# Nanobody variants against cyclohexyl-isocyanide hydratase

The target is cyclohexyl-isocyanide hydratase from Adhaeribacter, possibly a single domain of it.

Target sequence: MRLVELTARKPLDYKNFFLQGLRDHPDCFRTSPADELWAYFPTEGTTESFTLAAVSNQAEIMGVVSFERETSVNMRHKALLYRMYVGLNFAGQGIGKMLINNTINRARQLSGLEQIYLTVIATNTKAKNLYQSFGFESFSHEKNAIKTPAGNYYHEEQMVLFL

Starting nanobody, numbered sequentially along the chain: QVQLVESGGGLVQAGGSLRLSCAASGRTFRRLSFGWFRQAPGKERESVAAIRWGSSKTHYADSVKGRFTISRDNSKNTVYLQMNSLKPEDTAVYYCAAERLSSDDEGDTRIYWGQGTQVTVSS

Predicted starting complex, target first:
Amino acid sequence: MRLVELTARKPLDYKNFFLQGLRDHPDCFRTSPADELWAYFPTEGTTESFTLAAVSNQAEIMGVVSFERETSVNMRHKALLYRMYVGLNFAGQGIGKMLINNTINRARQLSGLEQIYLTVIATNTKAKNLYQSFGFESFSHEKNAIKTPAGNYYHEEQMVLFL
Amino acid sequence: QVQLVESGGGLVQAGGSLRLSCAASGRTFRRLSFGWFRQAPGKERESVAAIRWGSSKTHYADSVKGRFTISRDNSKNTVYLQMNSLKPEDTAVYYCAAERLSSDDEGDTRIYWGQGTQVTVSS
Repeated sequence: MRLVELTARKPLDYKNFFLQGLRDHPDCFRTSPADELWAYFPTEGTTESFTLAAVSNQAEIMGVVSFERETSVNMRHKALLYRMYVGLNFAGQGIGKMLINNTINRARQLSGLEQIYLTVIATNTKAKNLYQSFGFESFSHEKNAIKTPAGNYYHEEQMVLFL
Repeated sequence: QVQLVESGGGLVQAGGSLRLSCAASGRTFRRLSFGWFRQAPGKERESVAAIRWGSSKTHYADSVKGRFTISRDNSKNTVYLQMNSLKPEDTAVYYCAAERLSSDDEGDTRIYWGQGTQVTVSS
């Protein structure tokens, strides 16, 4: 297993991996050519905007994460960690920890960057514990942030790591 | 919570134009990617156009490419769909959707949906 940086030049493997993650949930979109618009490649391939993947020895994508520094002049001290997904068949192998650690290491090399923030569902204790192990702390809780088509409510938390 | 409210739908002659608006509320508008989707009677919902967070790069379905333009105005928390050269087959309920840029894998919790606005294109 190794980390690689993905780019928009070969988007198919990312797109298929991301769409599979959407299908693994009860109310995910059906995959169709039109649904490909949501599987667009999220980052520009720069030191401030990148996507990392954990890949197997057979070059199969096992997990991904994206990082993007704020572009607004008054927010350049902040960056977002997002589109974190580990394939169901690869859960419990430390892939999330590896992706987060390497993202943080890259972020620490960026001049003037002071914090990374992220968003999780409040009841996702696995994700929260993982981020907390890197020093992320919750700073926002939004009750009933999400109402699914099935009528279920989820609360949303934002977390921050000061570098 | 994020709420999406579409407007600007209506009846229009083939070859005409409409501009749809999607007003977004919530504290994180600038960190959302947005899309427009449509659903005609008896058909599955299909994506039409999307605009990314950050770069504001746009994507279009082949059936609307060159005729429709998605844009966003962060100062007004609003996403637009400019629809030109409308055809009867564009008749549908149009939905605004937003992708929450989350750091966990909670499928259907990543998409916020609006309630829709009807577009009818008469021949």

All structures and binding outcomes here are computed predictions, not measurements.

## E99K

Does the E99K variant lose predicted affinity for the target?

Yes, sharply, and the starting design remains the template, the best design so far. In CDR3, Glu99 rests against the target's Trp38, hydrogen-bonds to Tyr40 and forms a salt bridge with Arg83. Lysine has no reliable modelled placement, perhaps because it cannot replace those polar contacts.

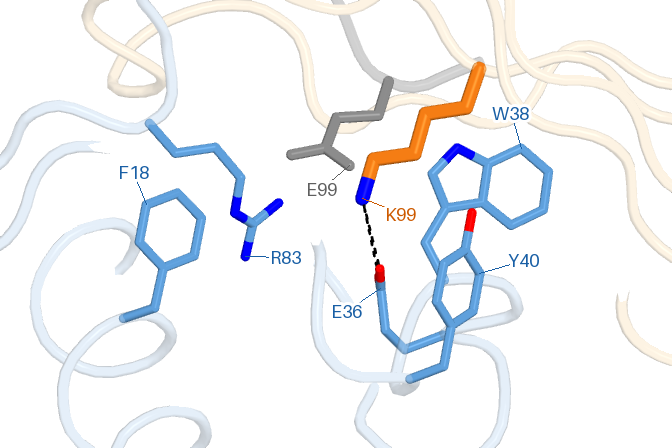
E99K near target Trp38, Tyr40 and Arg83, with the old side chain gray, the new one orange and target residues blue. These views use one predicted model apiece and draw its polar contacts as dashes; only those that persist from model to model count as bonds in the text.

## D104Y

Does D104Y improve or worsen modelled binding?

It worsens it, so the template stays. Asp104 in CDR3 hydrogen-bonds to the target's Asn124 and Ile121 backbone. Tyrosine leaves the pose uncertain, and its ring probably fits poorly in this polar niche.

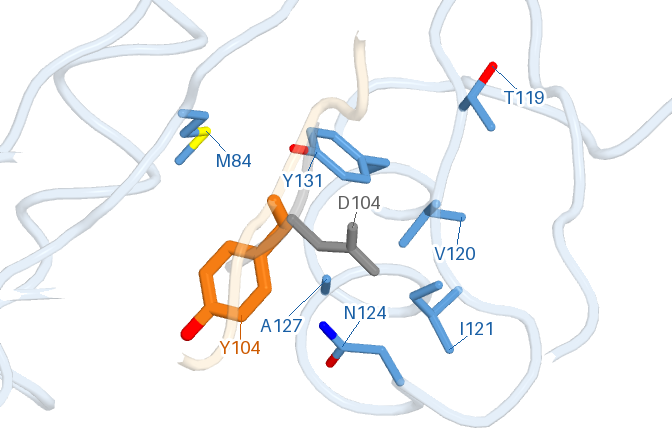
D104Y near target Ile121 and Asn124.

## S103F

Is predicted binding up, down or flat after S103F?

Far down, and the mutation is dropped. Ser103 in CDR3 nestles against the target's Leu118 and Tyr131, hydrogen-bonds to the Leu81 backbone and pairs backbones with Thr119. No dependable complex emerges with phenylalanine, which likely needs too much room.

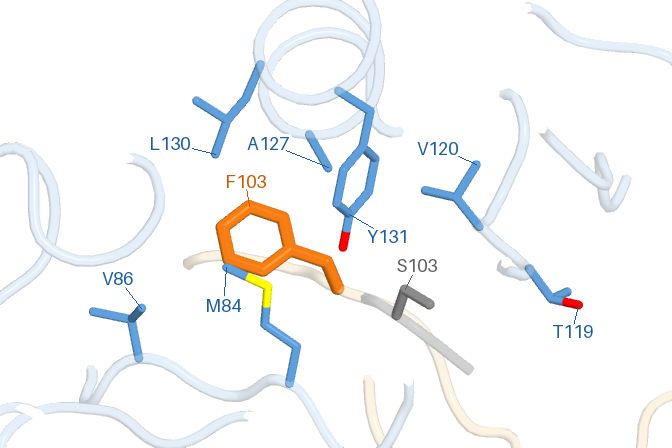
S103F near target Thr119 and Tyr131.

## Y112K

Is Y112K expected to cost affinity?

No, predicted affinity is preserved, and the template is unchanged. Tyr112 in CDR3 lies against the target's Ile146, whereas lysine hydrogen-bonds to the Ala145 backbone. The exchange appears roughly even.

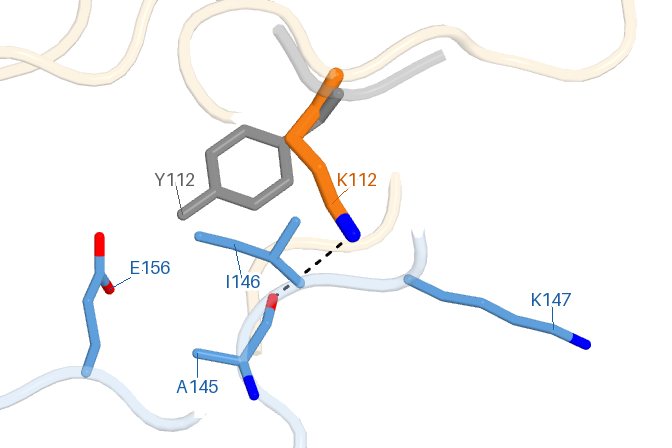
Y112K near target Ala145 and Ile146.

## R30H, L101G and D104G

Do R30H, L101G and D104G together help or hurt predicted binding?

They hurt it badly, and none is kept. In the template, CDR1's Arg30 pairs with target Glu70, CDR3's Leu101 contacts target Leu80 and Tyr82, and Asp104 bonds to target Asn124. The variant has no trustworthy pose. Two glycines remove side chains and may loosen the loop, but no single mutation can be blamed.

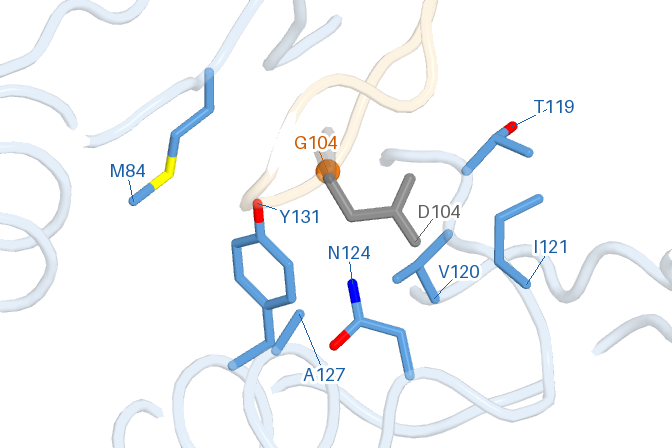
D104G near target Ile121 and Asn124.

## R30L, S102D and S103T

Up, down or flat: modelled binding after R30L, S102D and S103T?

Steeply down, with no reliable pose, so the template stands. Leucine cannot keep the salt bridge to target Glu70. Aspartate adds charge where Ser102 pairs backbones with target Arg83, and threonine adds a branch at the snug position 103. Any of these could contribute.

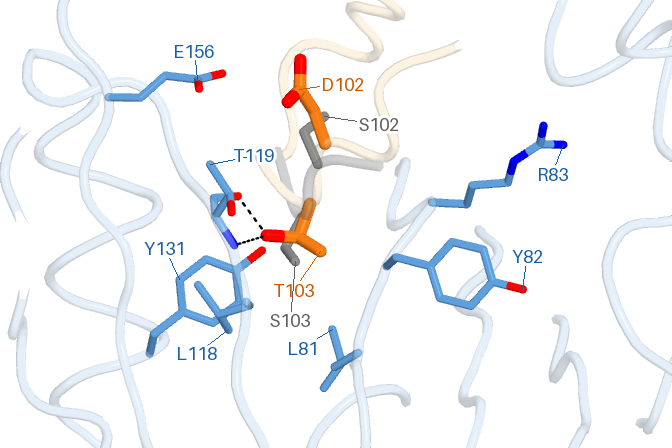
S103T and S102D near target Arg83, Leu118 and Thr119.

## S103V

Does the S103V variant lose predicted affinity?

No, it holds about level, and the template keeps serine. Valine gives up the hydrogen bond to target Leu81 but retains the Thr119 backbone pairing and touches Leu81, Leu118, Val120 and Tyr131. The binder's Glu106 also loses its bond to target Asn124. Compact nonpolar packing seems able to offset these losses.

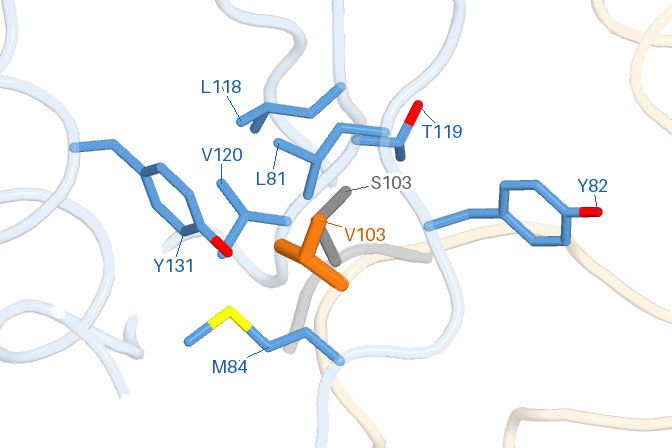
S103V near target Leu81, Leu118, Val120 and Tyr131.

## E99F, L101V and G107S

Is computed binding better or worse with E99F, L101V and G107S?

Much worse, and all three are discarded. Phenylalanine cannot pair with target Arg83, valine has less reach toward Leu80 and Tyr82, and serine replaces a CDR3 glycine that only grazes target His25 and Cys28. The pose is uncertain, and the effects cannot be separated.

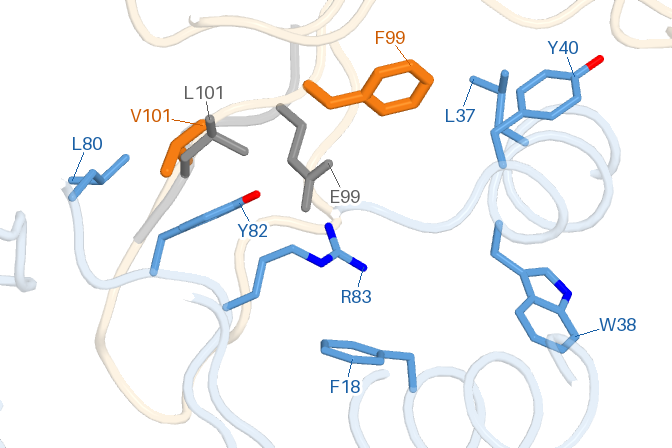
E99F and L101V near target Leu80, Tyr82 and Arg83.

## E99R, D105P and R110I

Do E99R, D105P and R110I, all in CDR3, send predicted binding up or down, or leave it flat?

Flat, so the template stays. The pose shifts, with Arg99 still on target Trp38 but now near the like-charged Arg83. Pro105 loses a backbone bond to target His25 while contacting Gly21, Leu22, His25 and Tyr85. Position 110 moves from target Phe18 and Leu22 to Ile146. The salt bridge at 99 is apparently dispensable in this combination, perhaps because new packing compensates.

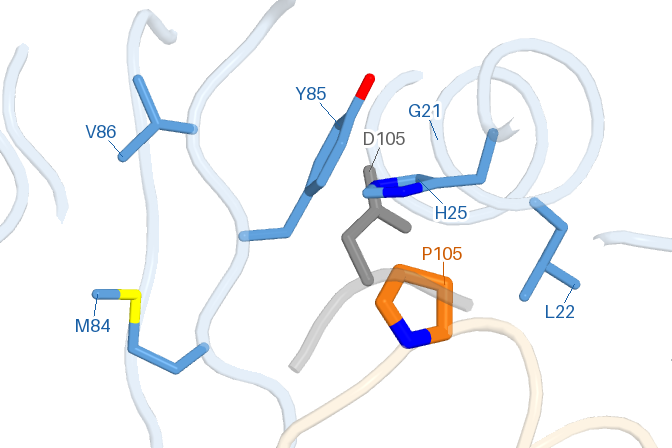
D105P near target Gly21, Leu22, His25 and Tyr85.

## S103W

Does S103W cost predicted affinity?

Yes, a great deal, and it is set aside. Tryptophan finds no convincing placement. Like phenylalanine, it is probably too large for serine's space beside target Leu118 and Tyr131.

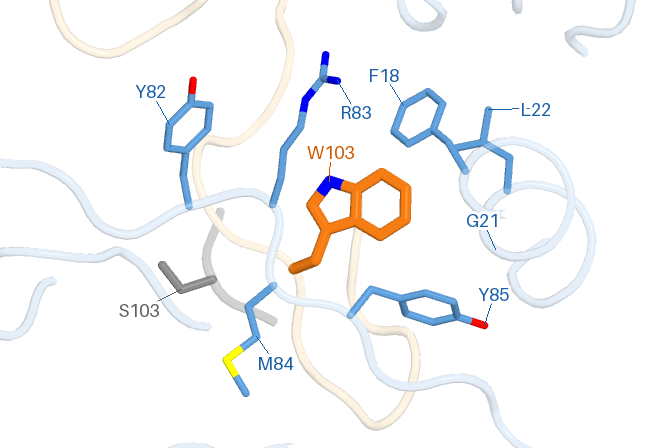
S103W near target Tyr82, Arg83 and Met84.

## S103L

Does S103L strengthen or weaken modelled binding?

It weakens it greatly, leaving no dependable pose, and serine stays. Leucine is only one carbon larger than the tolerated valine, which suggests a tight size limit beside target Leu118 and Tyr131.

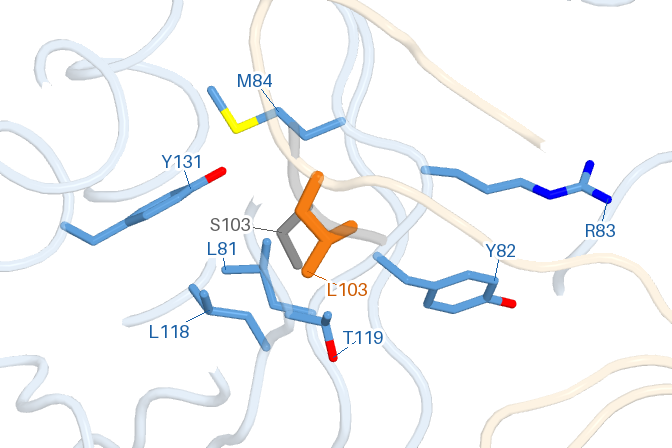
S103L near target Leu118 and Tyr131.

## F34M

Is predicted binding up, down or flat after F34M?

Up, and this variant becomes the template. Phe34 in CDR1 has no consistent target contact, and methionine only brushes target Leu37, while the binder's Trp53 loses contact with target Leu80. These contacts do not explain the gain.

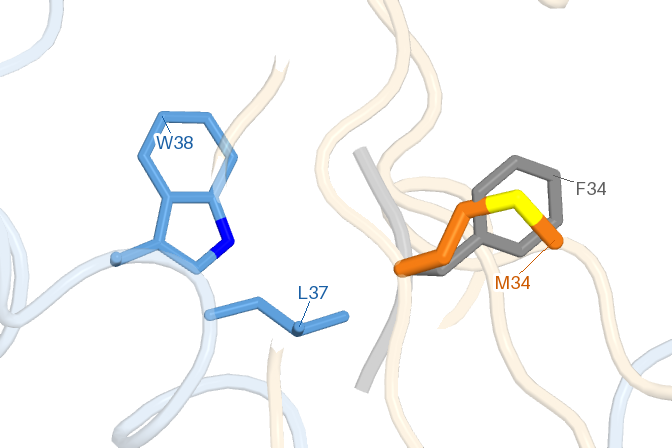
F34M near target Leu37 and Trp38.

## E99Y

Does the E99Y variant lose modelled affinity?

Yes, heavily, so the F34M template stands. Tyrosine removes the salt bridge to target Arg83, and the pose becomes unreliable. Since a variant with arginine here held level, the ring's shape may matter alongside the lost charge.

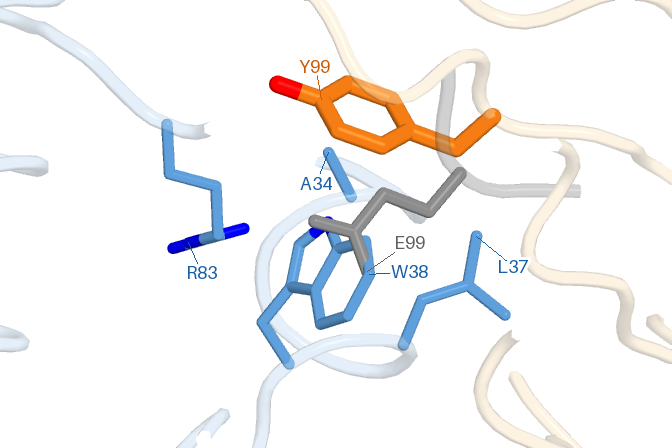
E99Y near target Trp38 and Arg83.

## I111T

Does I111T improve or worsen predicted binding?

It improves it and joins the template. Ile111 in CDR3 scarcely reaches target Leu37, whereas threonine contacts Ala34 and hydrogen-bonds to Trp38. The pose shifts, pairing the binder's Glu44 with target Arg30 and ending the binder Asp108's proximity to the like-charged target Asp27. A small polar side chain seems to suit this helix, though the shift may also help.

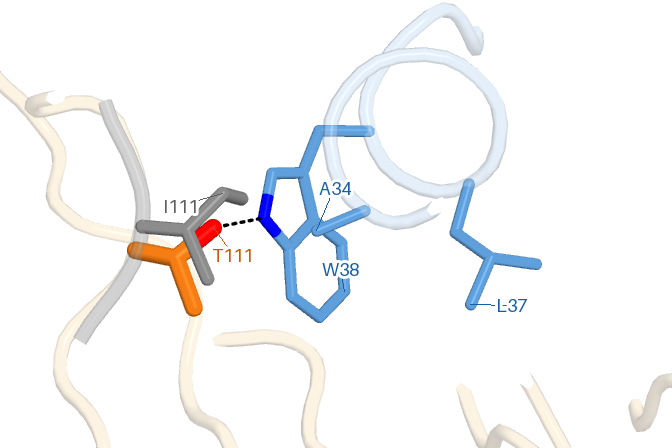
I111T near target Ala34, Leu37 and Trp38.

## D105P

Up, down or flat: computed binding after D105P alone?

Down, so it is not adopted. Asp105 rests on target Tyr85, while proline contacts Met84 and Ala127 and pairs backbones with Val86. The pose shifts, and the binder's Arg31 loses a salt bridge to target Glu68, although its Arg52 gains one to target Glu44. These mixed changes do not clearly explain the decline.

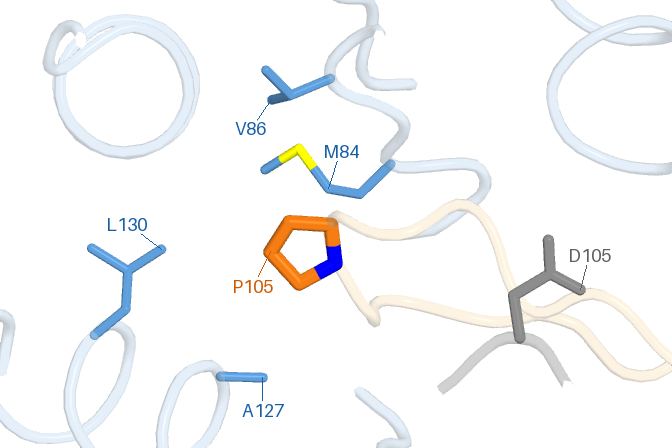
D105P near target Met84, Val86 and Ala127, with the old binder laid onto the new pose.

## S103A, D105P and T109L

Does combining S103A, D105P and T109L lose predicted affinity?

No, it gains affinity in the model, and all three enter the template. Ala103 loses the bond to target Leu81 but keeps the Thr119 pairing and the packing against Leu118 and Tyr131. Pro105 exchanges target Tyr85 for Met84 and Val86. Leu109, also in CDR3, retains target Ile121 and Tyr154 and adds Arg30. The binder's Thr111 gains a hydrogen bond to target Asp35. Better nonpolar fit may explain the gain, but credit belongs to the set, especially as proline alone fared worse.

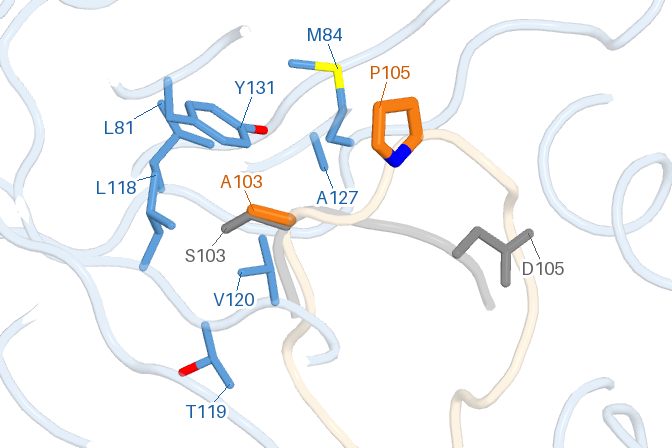
S103A and D105P near target Met84, Leu118, Thr119 and Tyr131.

## S33D

Does S33D help or hurt modelled binding?

It hurts it, and the template keeps serine. At this CDR1 position, both residues touch target Trp38 and hydrogen-bond to Tyr40. However, the pose shifts and the binder's Glu99 loses its own Tyr40 contacts, possibly because two carboxylates compete for one site.

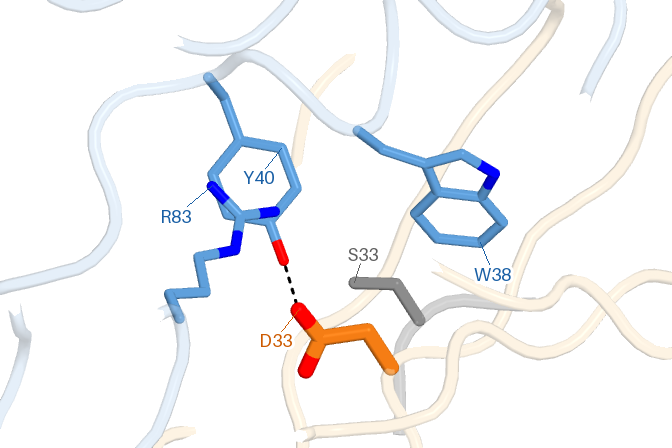
S33D near target Trp38, Tyr40 and Arg83.

## The final design

The best design carries F34M, S103A, D105P, T109L and I111T. Its interface is modelled with confidence, and its predicted binding is far better than the starting nanobody's.

Final sequence: QVQLVESGGGLVQAGGSLRLSCAASGRTFRRLSMGWFRQAPGKERESVAAIRWGSSKTHYADSVKGRFTISRDNSKNTVYLQMNSLKPEDTAVYYCAAERLSADPEGDLRTYWGQGTQVTVSS

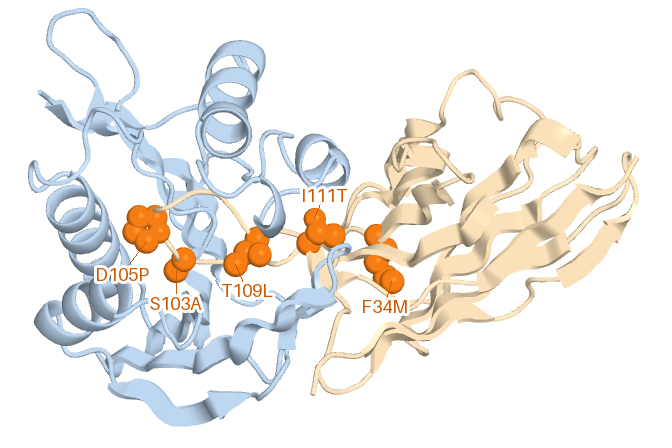
The final complex, with the target pale blue, the binder pale orange and side chains that differ from the start as orange spheres.

## What this target wants

The predictions favor an interface carried mainly by CDR3, whose backbone at 102, 103 and 105 pairs with target Arg83, Thr119 and Val86. Position 103 needs a small side chain: serine, alanine and valine all fit, while leucine and the aromatics tried do not.

Favored polar residues are Glu99 for target Tyr40 and Arg83, Ser33 for Tyr40, Asp104 for Ile121 and Asn124, and Thr111 for Asp35 and Trp38. Leu101 supplies nonpolar packing against target Leu80 and Tyr82, though it was never changed alone. Pro105 and Leu109 are supported as a set with Ala103. Methionine is preferred at 34 for unclear reasons, and 112 accepts tyrosine or lysine.

The predictions argue against bulk at 103, lysine or aromatics at 99, tyrosine at 104, aspartate at 33 and proline at 105 on its own.